Q: The target is a bacterial cupin domain-containing protein: MAIEIVDVTGLARDVKKRKVIMNTRKMHAWEHYLAEPGDHTDMHCHPGDQTFMVLEGECTMRFPDGGESVMKPGVVALIEGGSFYQLVNTHDGPTVLMGTRTGPNAANQHINHETRENTRAPSDREAKVLGV

The starting minibinder is: MIFIEVDADVTLDASPEELAEKVLEKEGLEDNEILYEALKLHWQKIKDKNEEFASVNFDKDGDLDNGDDDGYVFIGIDEDGEIFASIETNFKLR

All structures and binding effects here are computed, not measured.

The first mutant puts isoleucine in place of the binder's Gly67, a loop residue grazing target Arg18. What happens?

A: Computed binding goes down sharply, and no reliable pose emerges. The loop may need glycine's flexibility or small size. The starting design remains the template.

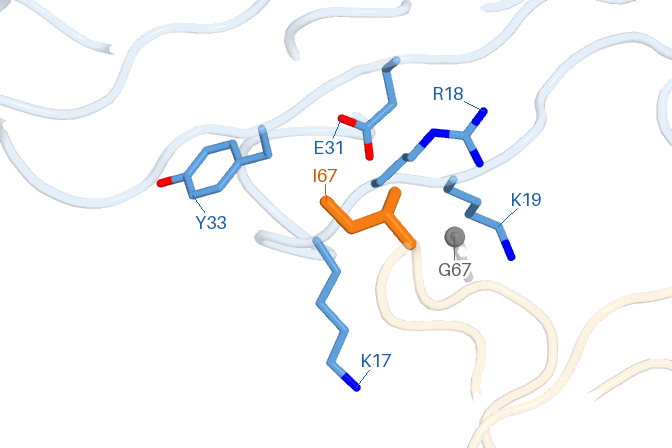
Isoleucine in place of Gly67, overlaid on the template's pose near target Arg18, with the old side chain gray, the new orange and target residues blue. Here and below, any dashes link polar atoms that lie close in one sampled model; the text goes by what most predictions agree on, which may be fewer bonds.

Q: What about lysine in place of the binder's Met1, which has no lasting target contact?

A: The predicted effect is positive. Lys1 hydrogen-bonds to the backbone of target Thr119, probably anchoring a loose end, and binder Asp68 now rests against target Arg18. This becomes the template.

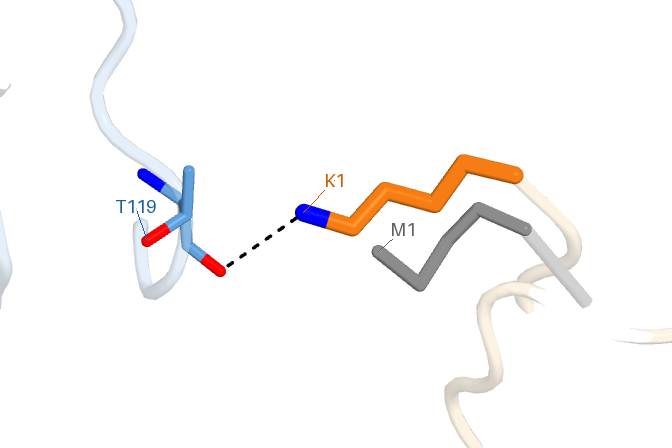
Lysine in place of Met1, with target Thr119.

Q: Next, valine replaces both Asn66, a loop residue against target Lys17, and Ser86, a strand residue hydrogen-bonded to target Glu126.

A: This mutant is superior by the score, so both swaps stay. Val66 touches target Lys17 and Lys19, perhaps suiting their hydrocarbon stems, while Val86 still contacts Glu126 without the hydrogen bond. Neither swap can be credited alone.

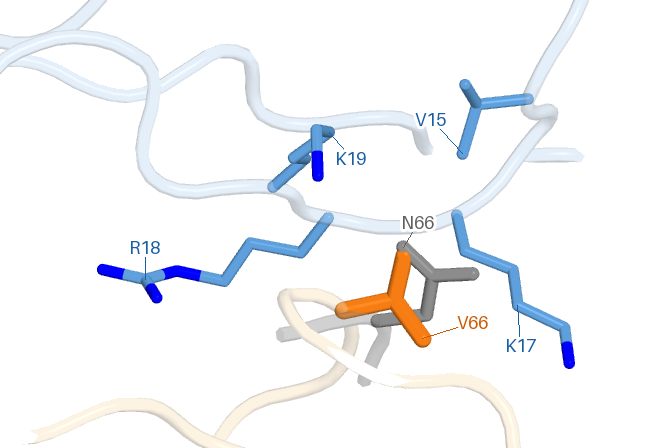
Valine in place of Asn66, with target Lys17 and Lys19.

Q: And phenylalanine in place of Trp43, in the binder's second helix, with no stable target contact?

A: It is predicted to be strongly deleterious and is dropped. Phe43 makes no stable contact either, and shifts elsewhere offer no clear explanation. Tryptophan may support the binder's fold.

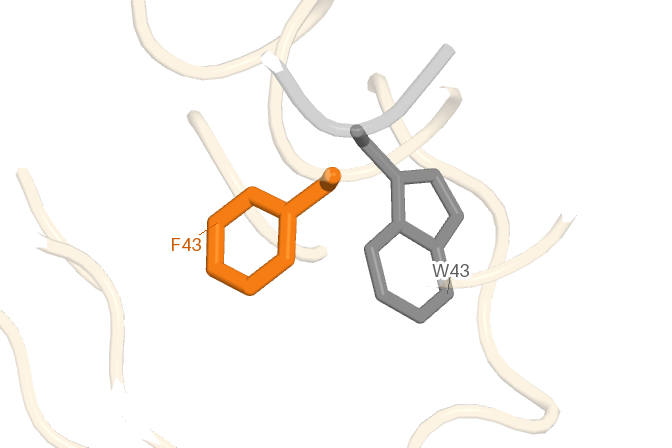
Phenylalanine in place of Trp43, with no target residue close enough to draw.

Q: Suppose methionine replaces Ser55, a strand residue brushing target Ala106, and serine replaces Asp65, whose loop backbone hydrogen-bonds to target Lys19.

A: The pair is far inferior by the score, with no dependable pose, and is discarded. Methionine might crowd the interface, or serine might unsettle the loop.

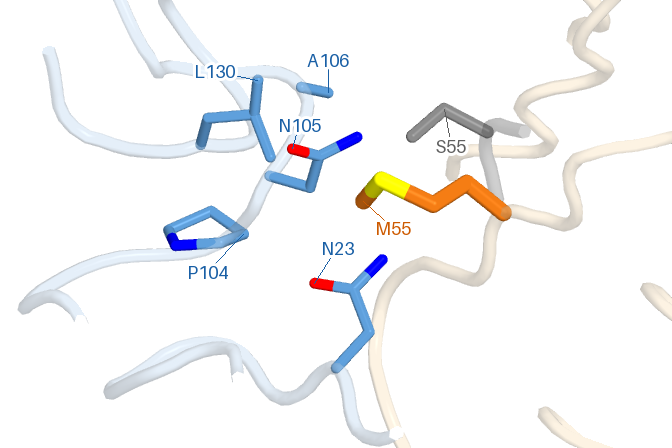
Methionine in place of Ser55, with target Asn105 and Ala106.

Q: How about methionine in place of both Val66, against target Lys17 and Lys19, and Ile77, a strand residue just reaching target Val129?

A: Computed binding goes down, so the template stands. Met66 contacts target Val15 and Lys17 but loses Lys19, while Met77 remains marginal. A compact residue may suit position 66, though either swap could be responsible.

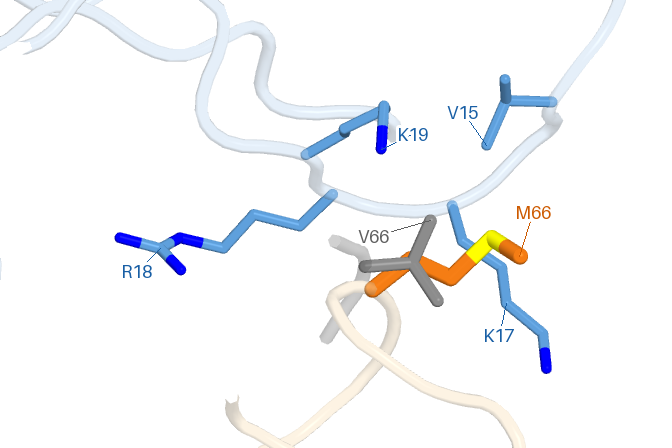
Methionine in place of Val66, with target Val15, Lys17 and Lys19.

Q: Binder Phe53, on the second strand, lies against target Arg25, Pro104, Val129 and Leu130. What does methionine do there?

A: The predicted effect is negative, and phenylalanine stays. Met53 keeps Arg25 and Leu130 but loses Pro104 and Val129, suggesting that a broad ring covers this largely hydrophobic patch better.

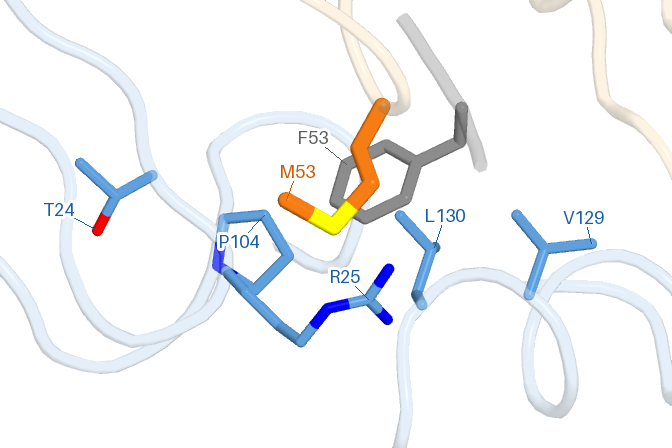
Methionine in place of Phe53, with target Arg25, Pro104, Val129 and Leu130.

Q: And histidine in place of Asp78, a third-strand residue salt-bridged to target Arg125?

A: Computed binding drops steeply, so aspartate is retained. His78 hydrogen-bonds to Arg125 and rests against it, but the salt bridge is gone, and binder Glu5 and Asp7 also lose hold of that arginine. It apparently prefers negatively charged partners.

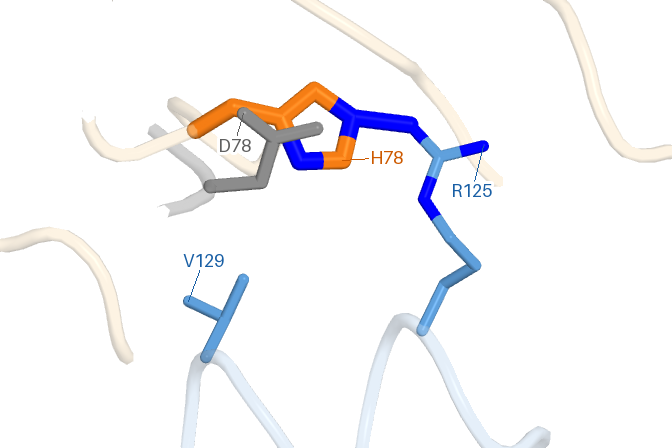
Histidine in place of Asp78, with target Arg125 and Val129.

Q: What of tyrosine in place of Ile4, on the binder's first strand, without a persistent target contact?

A: It is predicted to be roughly neutral and is not adopted. Tyr4 finds no steady partner on the target either, which probably explains the indifference.

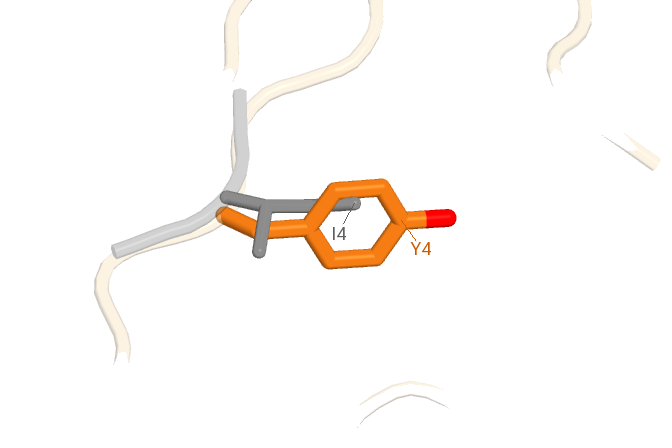
Tyrosine in place of Ile4, with no target residue within drawing range.

Q: Binder Phe74, on the third strand, nestles against target Ala106, Glu126, Val129 and Leu130. What if it becomes tyrosine?

A: The predicted effect is strongly negative, leaving no trustworthy pose, and the swap is rejected. This mostly nonpolar site may lack room or a hydrogen-bond partner for the added hydroxyl.

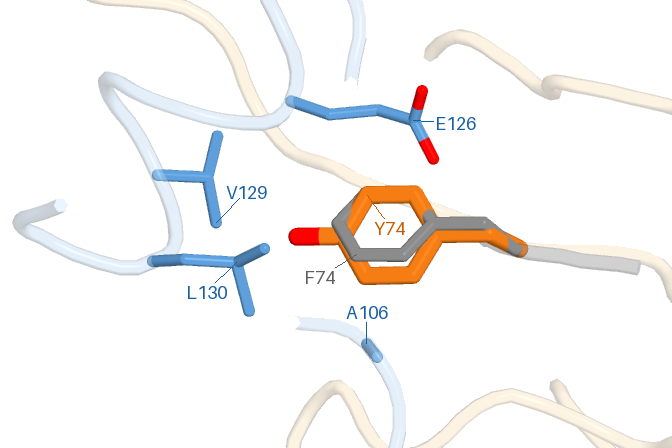
Tyrosine in place of Phe74, overlaid on the template's pose beside target Ala106, Glu126, Val129 and Leu130.

Q: Now aspartate in place of Glu52, a loop residue salt-bridged to target Arg25?

A: Computed binding goes up, making this the template. Asp52 keeps the bridge and binder Glu51 joins in, perhaps because the shorter side chain lets both acids approach. Elsewhere, the binder's backbone pairs with target Val20, while its Asp61 and Asp63 lose their bridges to target Lys17.

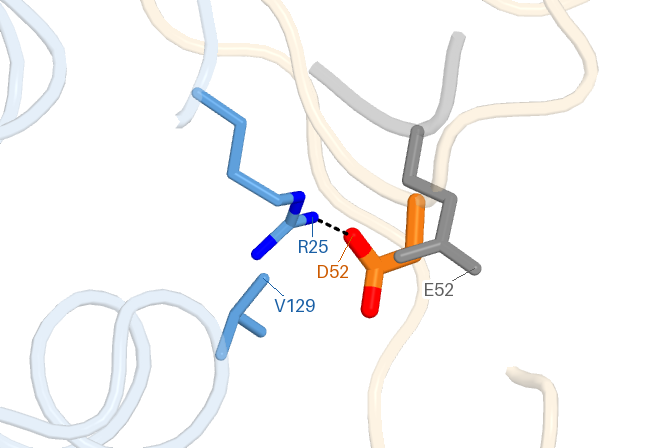
Aspartate in place of Glu52, with target Arg25 and Val129.

Q: On the binder's strands, lysine replaces Phe3, which skims target Ser123, and aspartate replaces Asn57, which skims target Val20 and Asn105. How does that fare?

A: The combination is predicted to be beneficial and is carried forward. Lys3 forms a salt bridge with target Glu126 and a hydrogen bond to the backbone of target Ala121. Asp57 bridges to target Arg120 and hydrogen-bonds to Asn105. Complementary charge plausibly helps, though the swaps' shares are unknown.

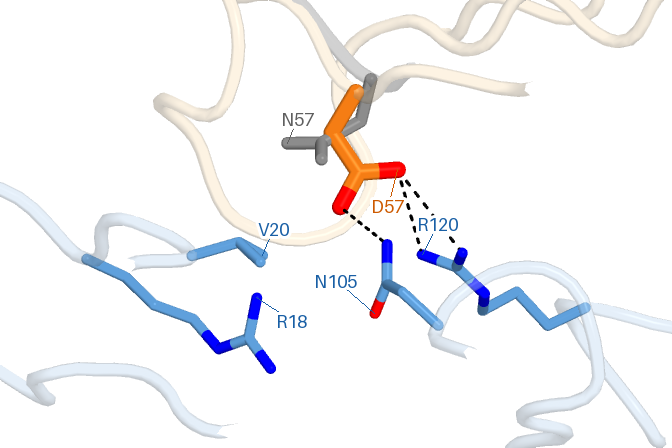
Aspartate in place of Asn57, with target Asn105 and Arg120.

Q: Take tryptophan in place of Tyr72, hydrogen-bonded to target Glu126, with histidine in place of Glu82, at the fringe of target Arg125, both on binder strands.

A: That mutant is inferior by the score and is set aside. Trp72 leans on target Arg120 instead of bonding to Glu126, His82 stays peripheral, and binder Phe53 slips off target Val129 and Leu130. These losses may matter, but neither swap is isolated.

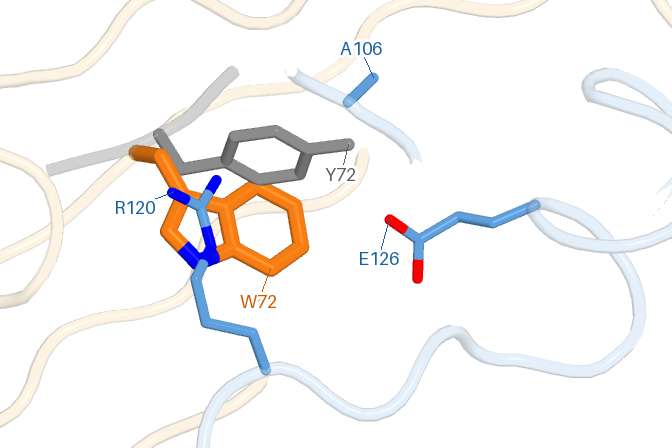
Tryptophan in place of Tyr72, with target Arg120 and Glu126.

Q: And glutamate in place of Phe84, which lies on the fourth strand against target Arg125, Glu126 and Val129?

A: By the score it is much inferior, with no credible pose, so phenylalanine remains. Although Arg125 is close, glutamate likely sacrifices nonpolar packing and repels Glu126.

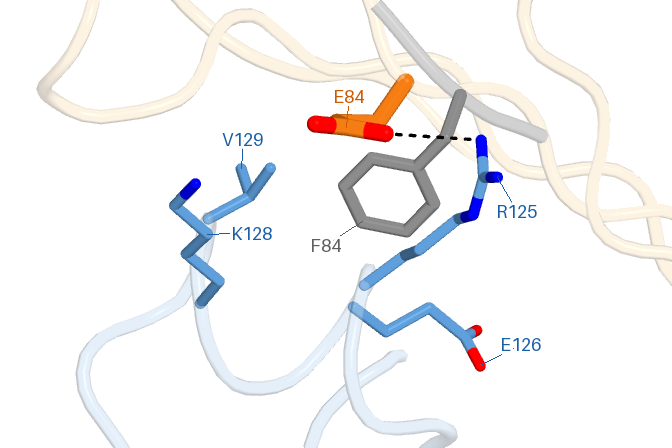
Glutamate in place of Phe84, with target Arg125, Glu126 and Val129.

Q: In the binder's loop, glutamine replaces Asp65, which touches target Val20 and pairs with its backbone, and isoleucine replaces Asp68, against target Arg18. The result?

A: Computed binding goes far down, the pose is unresolved, and neither swap is kept. Removing acids beside this basic stretch could weaken attraction or reshape the loop; the individual effects are unclear.

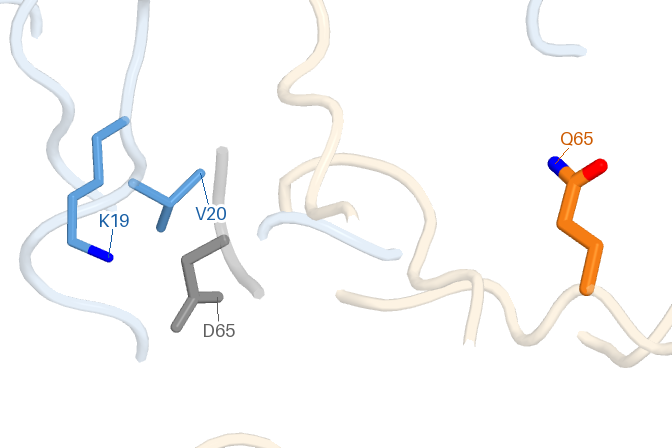
Glutamine in place of Asp65, overlaid on the template's pose near target Lys19 and Val20.

Q: What about glutamine in place of Asp57, which engages target Asn105 and Arg120, plus aspartate in place of Tyr72, bonded to target Glu126?

A: Together they are predicted to be severely deleterious, with no convincing pose, and the template is unchanged. Glutamine cannot form the Arg120 salt bridge, and aspartate may repel Glu126; either could contribute.

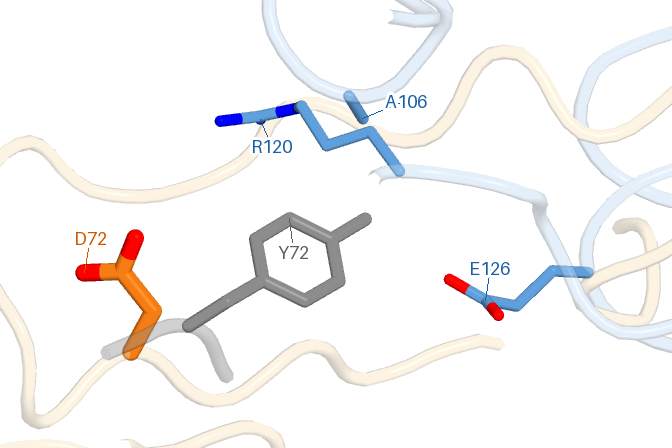
Aspartate in place of Tyr72, overlaid on the template's pose near target Arg120 and Glu126.

Q: Which design comes out best?

A: The template carrying Lys1, Lys3, Asp52, Asp57, Val66 and Val86. Its computed binding is far above the starting design's, and its interface is confidently predicted: KIKIEVDADVTLDASPEELAEKVLEKEGLEDNEILYEALKLHWQKIKDKNEDFASVDFDKDGDLDVGDDDGYVFIGIDEDGEIFAVIETNFKLR

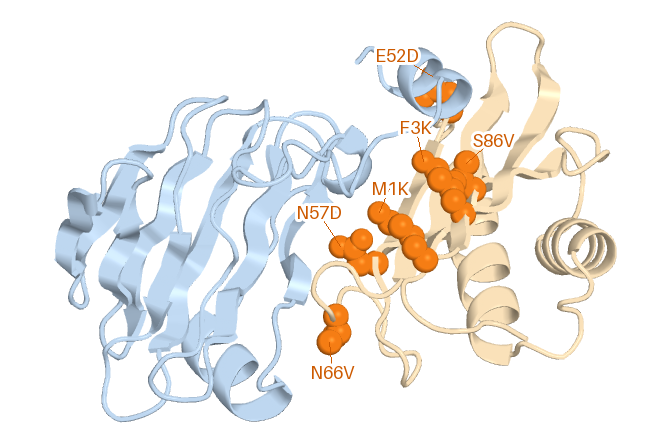
The final complex, with the target pale blue, the binder pale orange and side chains differing from the start as orange spheres.

Q: What does this target want from a binder?

A: The predictions favor phenylalanines at binder positions 53, 74 and 84, covering the surface around target Val129 and Leu130. Around them, they favor matched charges: binder Asp7 and Asp78 for target Arg125, Glu51 and Asp52 for Arg25, Asp57 for Arg120, and Asp59 and Asp61 for Lys17. Target Glu126 pairs with binder Lys3 and Tyr72, while binder Lys1 reaches the backbone of target Thr119.

They also favor a binder loop that hydrogen-bonds through its backbone along target Arg18 to Val20, with glycine at 67 and probably valine at 66. They disfavor bulk at 67, a hydroxyl at 74, an acid at 84, a flexible chain at 53 and loss of charge at 78. Binder Trp43 also appears worth keeping, even without a steady target contact.